User: The target is a MORN repeat-containing protein from Cryobacterium: MPQLNDDHRPGGEHTERYADGGIKATGHRVNGELEGYWEWFRKDGSKMRSGYFSHSVQVGEWITYNRSSEPHKTTQLKPPPATG

The starting antibody Fv is: VH: EVQLQESGPSLVKPSQTLSLTCSVTGDDVASDEWSWIRKFPGNKLEYMGYIILEGNTGYHPSLKSRISITRDTSKNQHYLQLSSVTTEDTATYYCANEGDDYWGEGTLVTVSA VL: DIVLTQSPATLSVTPGDSVSLSCRASQSIGKLLHWYQQKSHESPRLLIKYASSRASGIPSRFSGSGSGTDFTLSINSVETEDFGMYFCQQGSSQIYTFGGGTKLEIK

Modelled complex:
Amino acid sequence: MPQLNDDHRPGGEHTERYADGGIKATGHRVNGELEGYWEWFRKDGSKMRSGYFSHSVQVGEWITYNRSSEPHKTTQLKPPPATG
Amino acid sequence: EVQLQESGPSLVKPSQTLSLTCSVTGDDVASDEWSWIRKFPGNKLEYMGYIILEGNTGYHPSLKSRISITRDTSKNQHYLQLSSVTTEDTATYYCANEGDDYWGEGTLVTVSA
Amino acid sequence: DIVLTQSPATLSVTPGDSVSLSCRASQSIGKLLHWYQQKSHESPRLLIKYASSRASGIPSRFSGSGSGTDFTLSINSVETEDFGMYFCQQGSSQIYTFGGGTKLEIK
């Protein structure tokens, strides 16, 4: 069961875990939305992907890593539209 | 050791949907990135697309209207579907994890009447 | 999208020759350029990652250089097992395109 109202706090670190307790994803949420830098990990603990969110929208540079945690591929996503 | 194996029909008629399976051993299909690549007659390679994370996908723009990459985590498999095929889709199809250089052996699919 | 242009399309050489294969990107991709070898009836094999880093098990006669838009794969003293296709692949856009390939064949 998701804990939906936990995501309405002012910004804070959020960690998602696999059933065995290993970290699956980590980053920050602001008012329930993904914000800033996030990382994802494989079950063996190696980093798999990282990137940035703005209001839960993927932005900026997103990197996929191999099992040696070396950057392998990137996706450069357009910056969010400027807000006046 | 990670091993990948493509399976599916070797002959598909024009206008039909090409469907291929990639079976993965030695890795969890839900916790890595998986790609489909094809090699045309004439030795040209085309990156078709990938699936990663919670099922997020990215596709080559020329294929975006016809391609679907999906997975079944309980079977540890991922799949390629390419709709409305023509003879120009005749190729050897590979599933891969390029970052760690794991490739299937490839499967030749011929699109012919 | 990023277009990779490989040249020449075909290189005909005698074993023992040294050769250079070119890959040019339509816009800067930093060092996110990988080189693959594919022999007849085999799957591609990674040779060089990040423009210049040899993959595991790759002989030292293979080397890569370049950054930005211009990249080179060099083979010092070609051996008979080196004949086949060579592809560059960029890892810096929304899709990870391949170049058109260079065929290395015996003269």

Where do they meet?

Expert: Along the target's strands, around M48, R49 and H72 through T75, and at loops bearing R42, K43 and R67. Acidic CDR-H1 residues face those basic loops, while the light chain meets E70 and the strand beyond. H: and L: mark heavy- and light-chain residues, numbered sequentially along each chain; target residues have no prefix. All structures and binding effects here are computed, not measured. Each mutant is compared with the reference, the best design so far.

User: What does H:S35F do?

Expert: It ranks far lower. The serine only grazes K73, and the mutant has no reliable pose. A phenyl ring may be too bulky here.

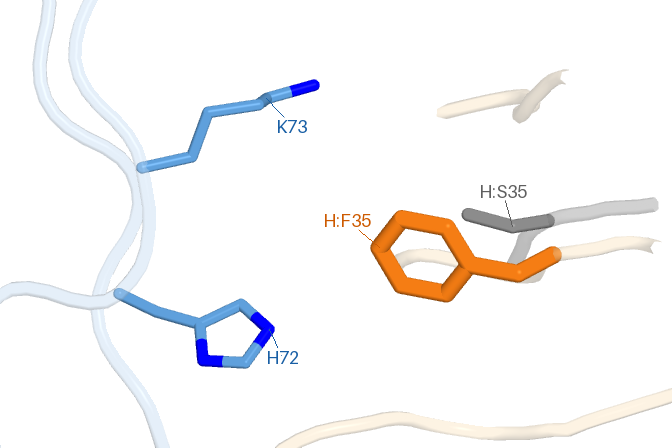
H:S35F near H72 and K73, with the old side chain gray, the new one orange and target residues blue. Each close-up shows one of several predicted models, with close polar atoms joined by dashes; the discussion ignores those that don't recur across predictions.

User: And H:D32L/L:Y50D/L:Q94N/L:Y96R?

Expert: These are predicted to impair binding severely, and no dependable pose emerges. H:D32 pairs with R42 and R67, which leucine cannot do, and arginine replaces the L:Y96 ring lying against K73. Either could matter, but neither is isolated.

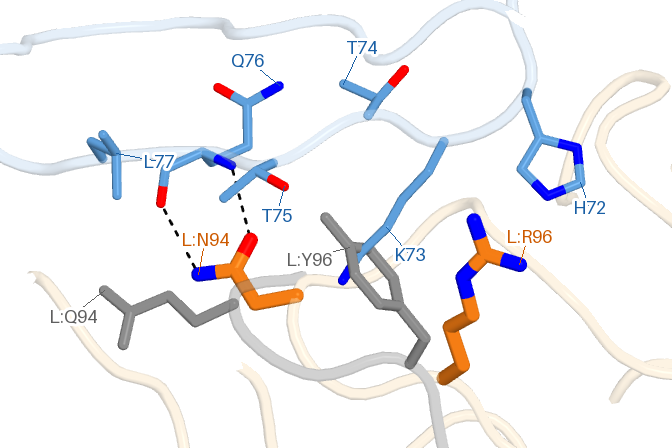
L:Q94N and L:Y96R beside target residues H72 through L77.

User: What about H:D28T/H:S31L/H:E54D/L:K49R?

Expert: This mutant also ranks far lower, with its placement uncertain. The substitutions touch salt bridges from H:D28 to K43 and L:K49 to E70, but the cause is unresolved.

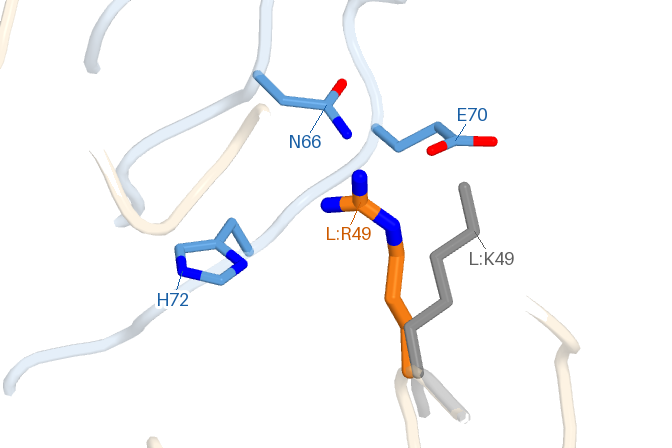
L:K49R overlaid on the earlier pose, near N66, E70 and H72.

User: L:S92N?

Expert: It is predicted to improve binding and becomes the reference. Either side chain merely brushes T74, but neighboring L:S93 and L:Q94 gain backbone hydrogen bonds to T75 and K73, while H:Y47 and H:E98 lose their bonds to K73. CDR-L3 may settle better against the strand.

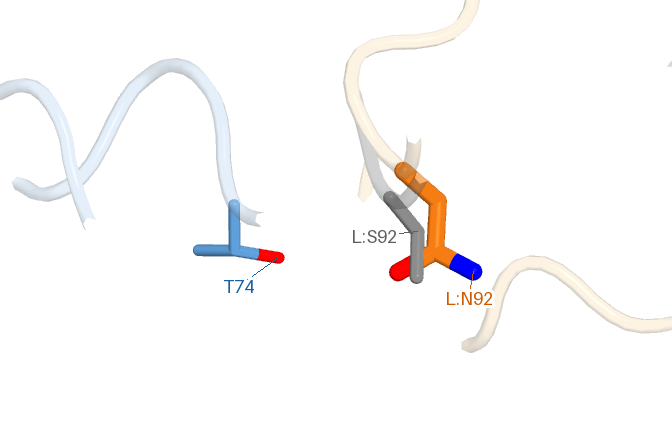
L:S92N beside T74.

User: How does H:S31R/H:Y102S/L:Y50R/L:Y96R fare?

Expert: It is predicted to destabilize the complex greatly, leaving no trustworthy pose. In the reference, H:S31 rests on Y18, L:Y50 on E70 through H72, and L:Y96 on H72 and K73. Arginines near the basic loop and K73 may be repelled, though no single substitution can be blamed.

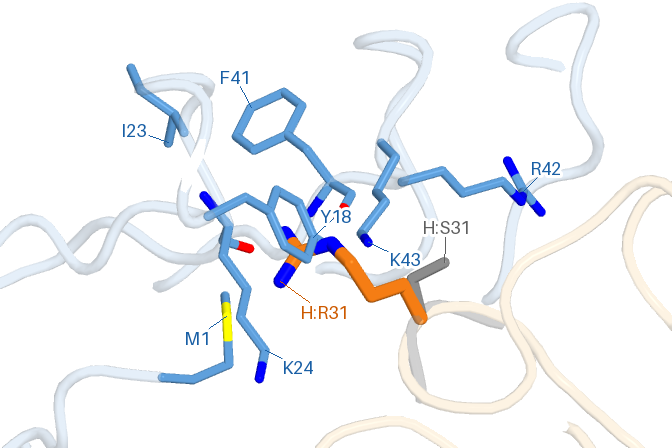
H:S31R overlaid on the earlier pose, near Y18, K24, R42 and K43.

User: What happens with H:E33L?

Expert: Predicted binding diminishes sharply. The glutamate's salt bridge to K73 gives way to leucine packing on R49, and H:G99 loses its backbone bond to N66. K73 apparently needs this acidic partner.

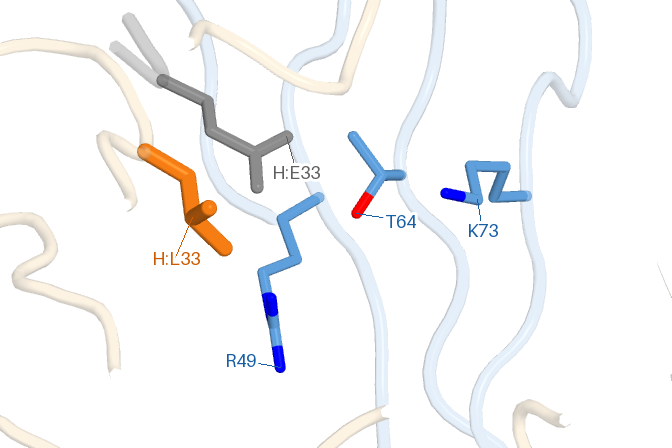
H:E33L among R49, T64 and K73.

User: H:A30D?

Expert: The ranking is essentially unchanged, so the reference stays. Neither alanine nor aspartate makes lasting contact with the target here.

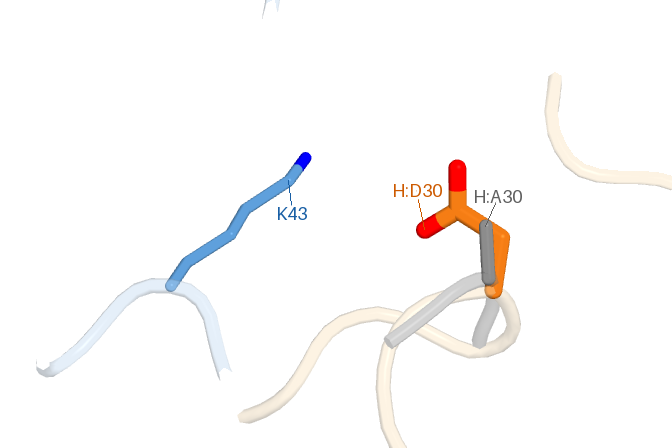
H:A30D near K43.

User: And H:D28T by itself?

Expert: It ranks lower. Threonine still lies against K43 but cannot form the salt bridge, and packing on Y18 and M48 is lost elsewhere. The charge pair seems useful in this reference.

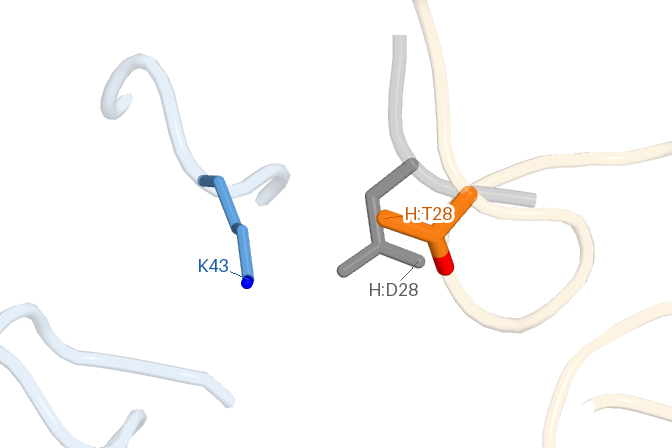
H:D28T beside K43.

User: What about H:A30D/H:S31D/L:G30R/L:Y50R?

Expert: Together they are predicted to boost binding, and all carry forward. H:D30 now pairs with K43. H:D31 trades packing on Y18 for packing on R42 and K43, a bond to K43's backbone and a salt bridge to R67. L:R30 reaches E61, and L:R50 pairs with E70 while giving up the tyrosine's contacts with P71 and H72. Matching charges plausibly explain the gain, but the credit belongs to the group.

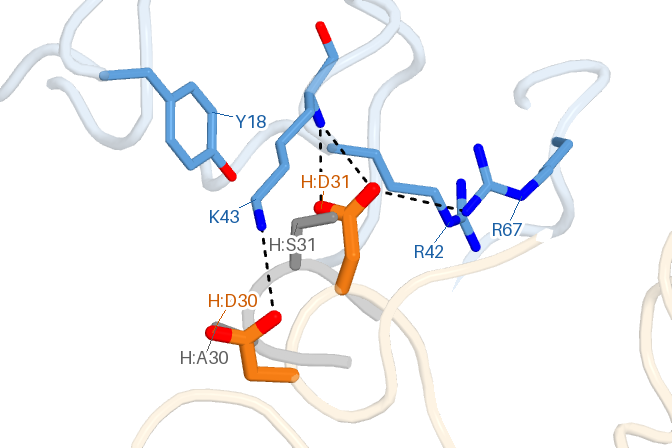
H:S31D and H:A30D near Y18, R42, K43 and R67.

User: What does L:R30S do?

Expert: It ranks about level and is not kept. Serine loses the E61 salt bridge, so that pair appears to contribute little.

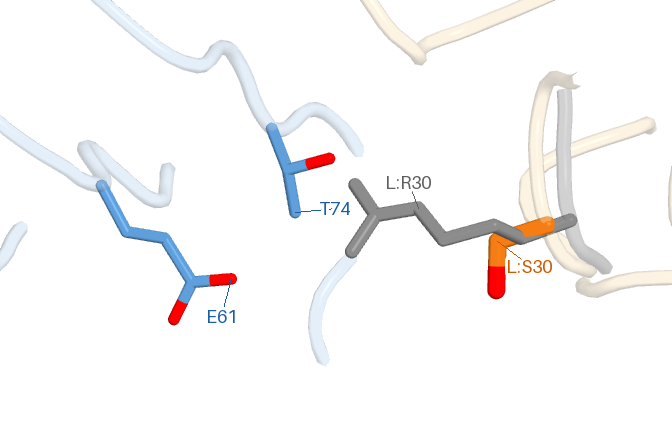
L:R30S near E61 and T74.

User: L:I95P?

Expert: This is predicted to stabilize the complex, making it the new reference. Neither residue holds a contact with the target, yet H:E33 gains a hydrogen bond to T64, and H:S35 and H:Y47 gain bonds to K73, while L:S93 loses one to T74. Proline restricts the backbone and may help by shaping CDR-L3.

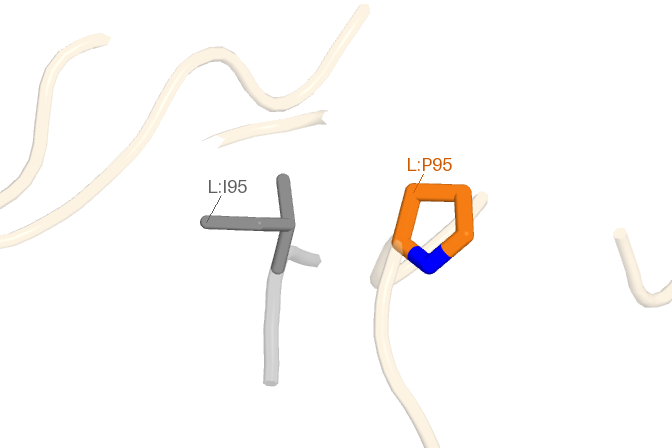
L:I95P, with no target residue close enough to show.

User: How about H:D32P/H:I52K/H:L53H/L:R50Y?

Expert: The mutant falls far lower in rank. Proline forfeits the salt bridges to R42 and R67, lysine brings positive charge beside R49, histidine loses the packing on W40, and tyrosine drops the E70 salt bridge. New charge pairs elsewhere with R49 and K73 evidently do not compensate.

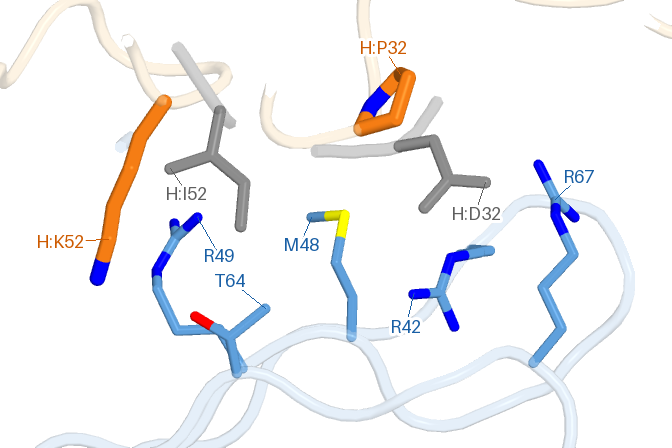
H:D32P and H:I52K near R42, M48, R49 and R67.

User: And L:R30S/L:K49Y/L:G91S/L:Y96D?

Expert: These are predicted to diminish binding greatly. L:D96 pairs with K73 but loses the tyrosine's packing and its hydrogen bonds to T74 and T75. L:Y49 cannot replace the E70 salt bridge, while L:S91 keeps its backbone bond to T74. Since L:R30S alone is neutral, the other substitutions probably carry the cost.

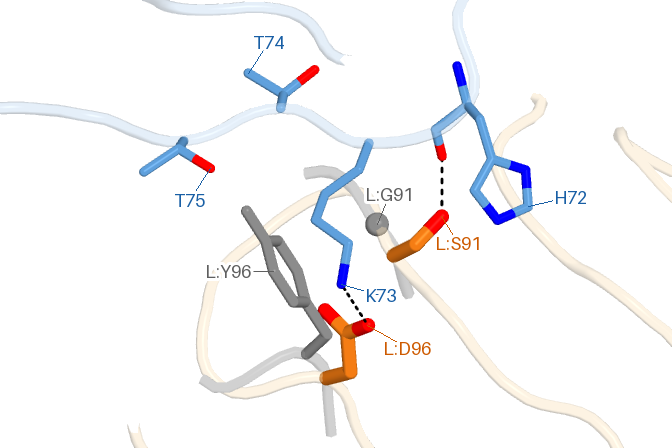
L:G91S and L:Y96D along H72 through T75.

User: What about H:D28Q?

Expert: Predicted binding holds steady, and the reference stays. A hydrogen bond replaces the salt bridge to K43. Glutamine may cope where threonine fares worse because it makes that bond, or because H:D30 now also pairs with K43.

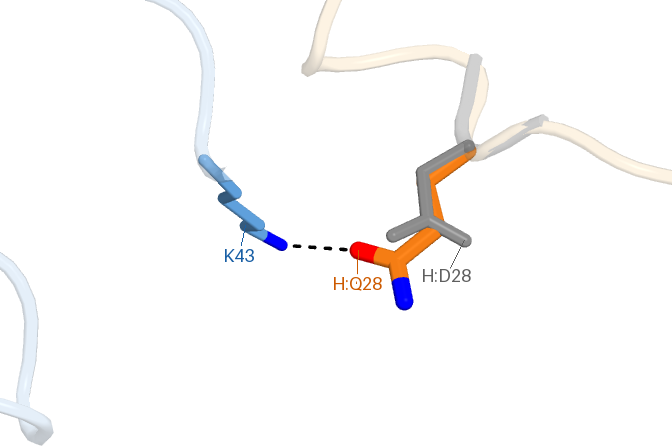
H:D28Q beside K43.

User: H:G99A?

Expert: It ranks much the same and is not adopted. Glycine's backbone bond to N66 is exchanged for packing on H72, so a methyl group seems tolerated.

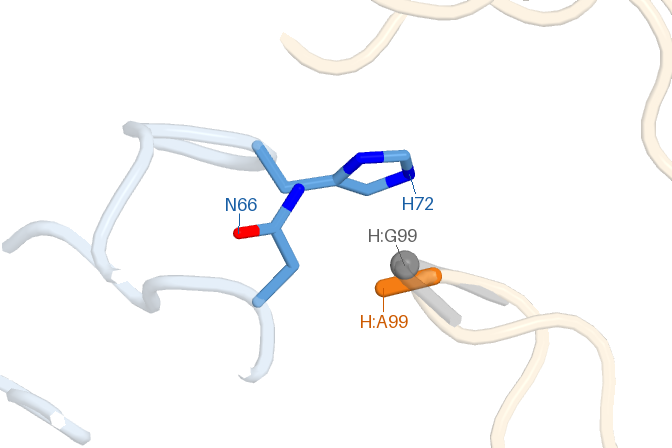
H:G99A near N66 and H72.

User: What does H:D32S/H:G99L/H:D100Y/L:R50K do?

Expert: It is predicted to impair binding. The pose shifts: H:L99 packs on N66, R67 and H72, and H:Y100 lies on K73 instead of holding N66 and R67. Serine loses the salt bridges to R42 and R67, while L:K50 keeps the one to E70. A looser hold on the basic loops is a plausible cause.

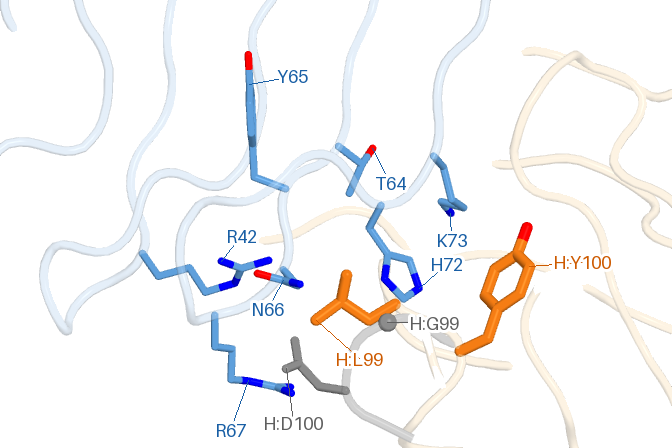
H:G99L and H:D100Y near N66, R67, H72 and K73, with the old binder overlaid on the new pose.

User: And H:D30S/H:Y50F/H:G99S/H:D100F?

Expert: This one ranks far lower. H:S30 loses the K43 salt bridge, and H:F50 lacks the hydroxyl that bonds to R49. H:S99 rests on N66, while H:F100 leaves N66 and R67 for K73. The lost polar contacts may add up, but their shares are unknown.

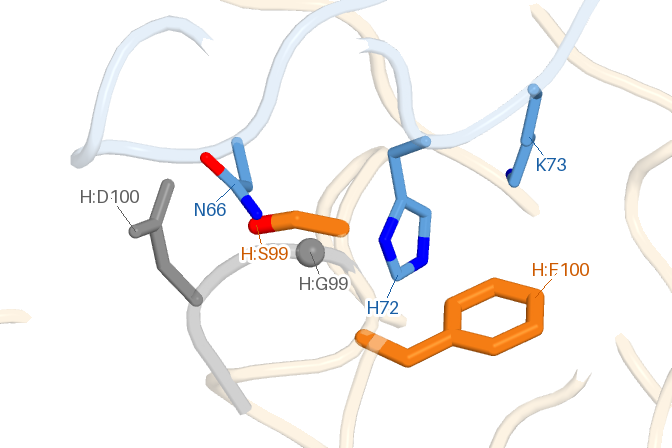
H:D100F and H:G99S near N66, H72 and K73, with the old binder overlaid on the new pose.

User: Which design is best overall?

Expert: The one carrying H:A30D/H:S31D/L:G30R/L:Y50R/L:S92N/L:I95P, which ranks far higher than the start and has a confidently predicted interface.

Its sequence is: VH: EVQLQESGPSLVKPSQTLSLTCSVTGDDVDDDEWSWIRKFPGNKLEYMGYIILEGNTGYHPSLKSRISITRDTSKNQHYLQLSSVTTEDTATYYCANEGDDYWGEGTLVTVSA VL: DIVLTQSPATLSVTPGDSVSLSCRASQSIRKLLHWYQQKSHESPRLLIKRASSRASGIPSRFSGSGSGTDFTLSINSVETEDFGMYFCQQGNSQPYTFGGGTKLEIK

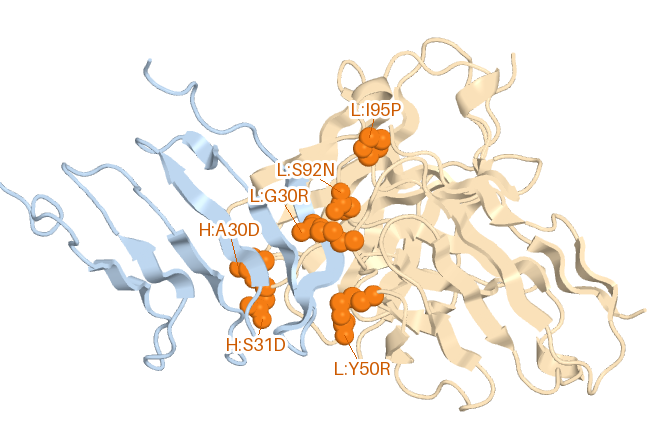
The final complex, with the target pale blue, the binder pale orange and side chains that differ from the start as orange spheres.

User: What does this target want from a binder?

Expert: The predictions favor an acidic CDR-H1: aspartates at H:27 and H:30 through H:32 facing R42, K43 and R67, aspartate or glutamine at H:28, and glutamate at H:33 for K73, with a small serine at H:35. On the light chain they favor basic L:K49 and L:R50 opposite E70, and L:N92 and L:P95, which probably shape CDR-L3. The charge at L:30 appears optional, and H:99 accepts glycine or alanine.

The best design also keeps hydrophobic H:I52 and H:L53 over M48, R49 and W40, H:D100 against N66 and R67, and L:Y96 along K73 through T75. Replacing any of these, or H:D32, accompanies a lower rank, though only in combined mutants. The clearest things to avoid, by these predictions, are bulk at H:35, a hydrophobic replacement for H:E33 and threonine at H:28.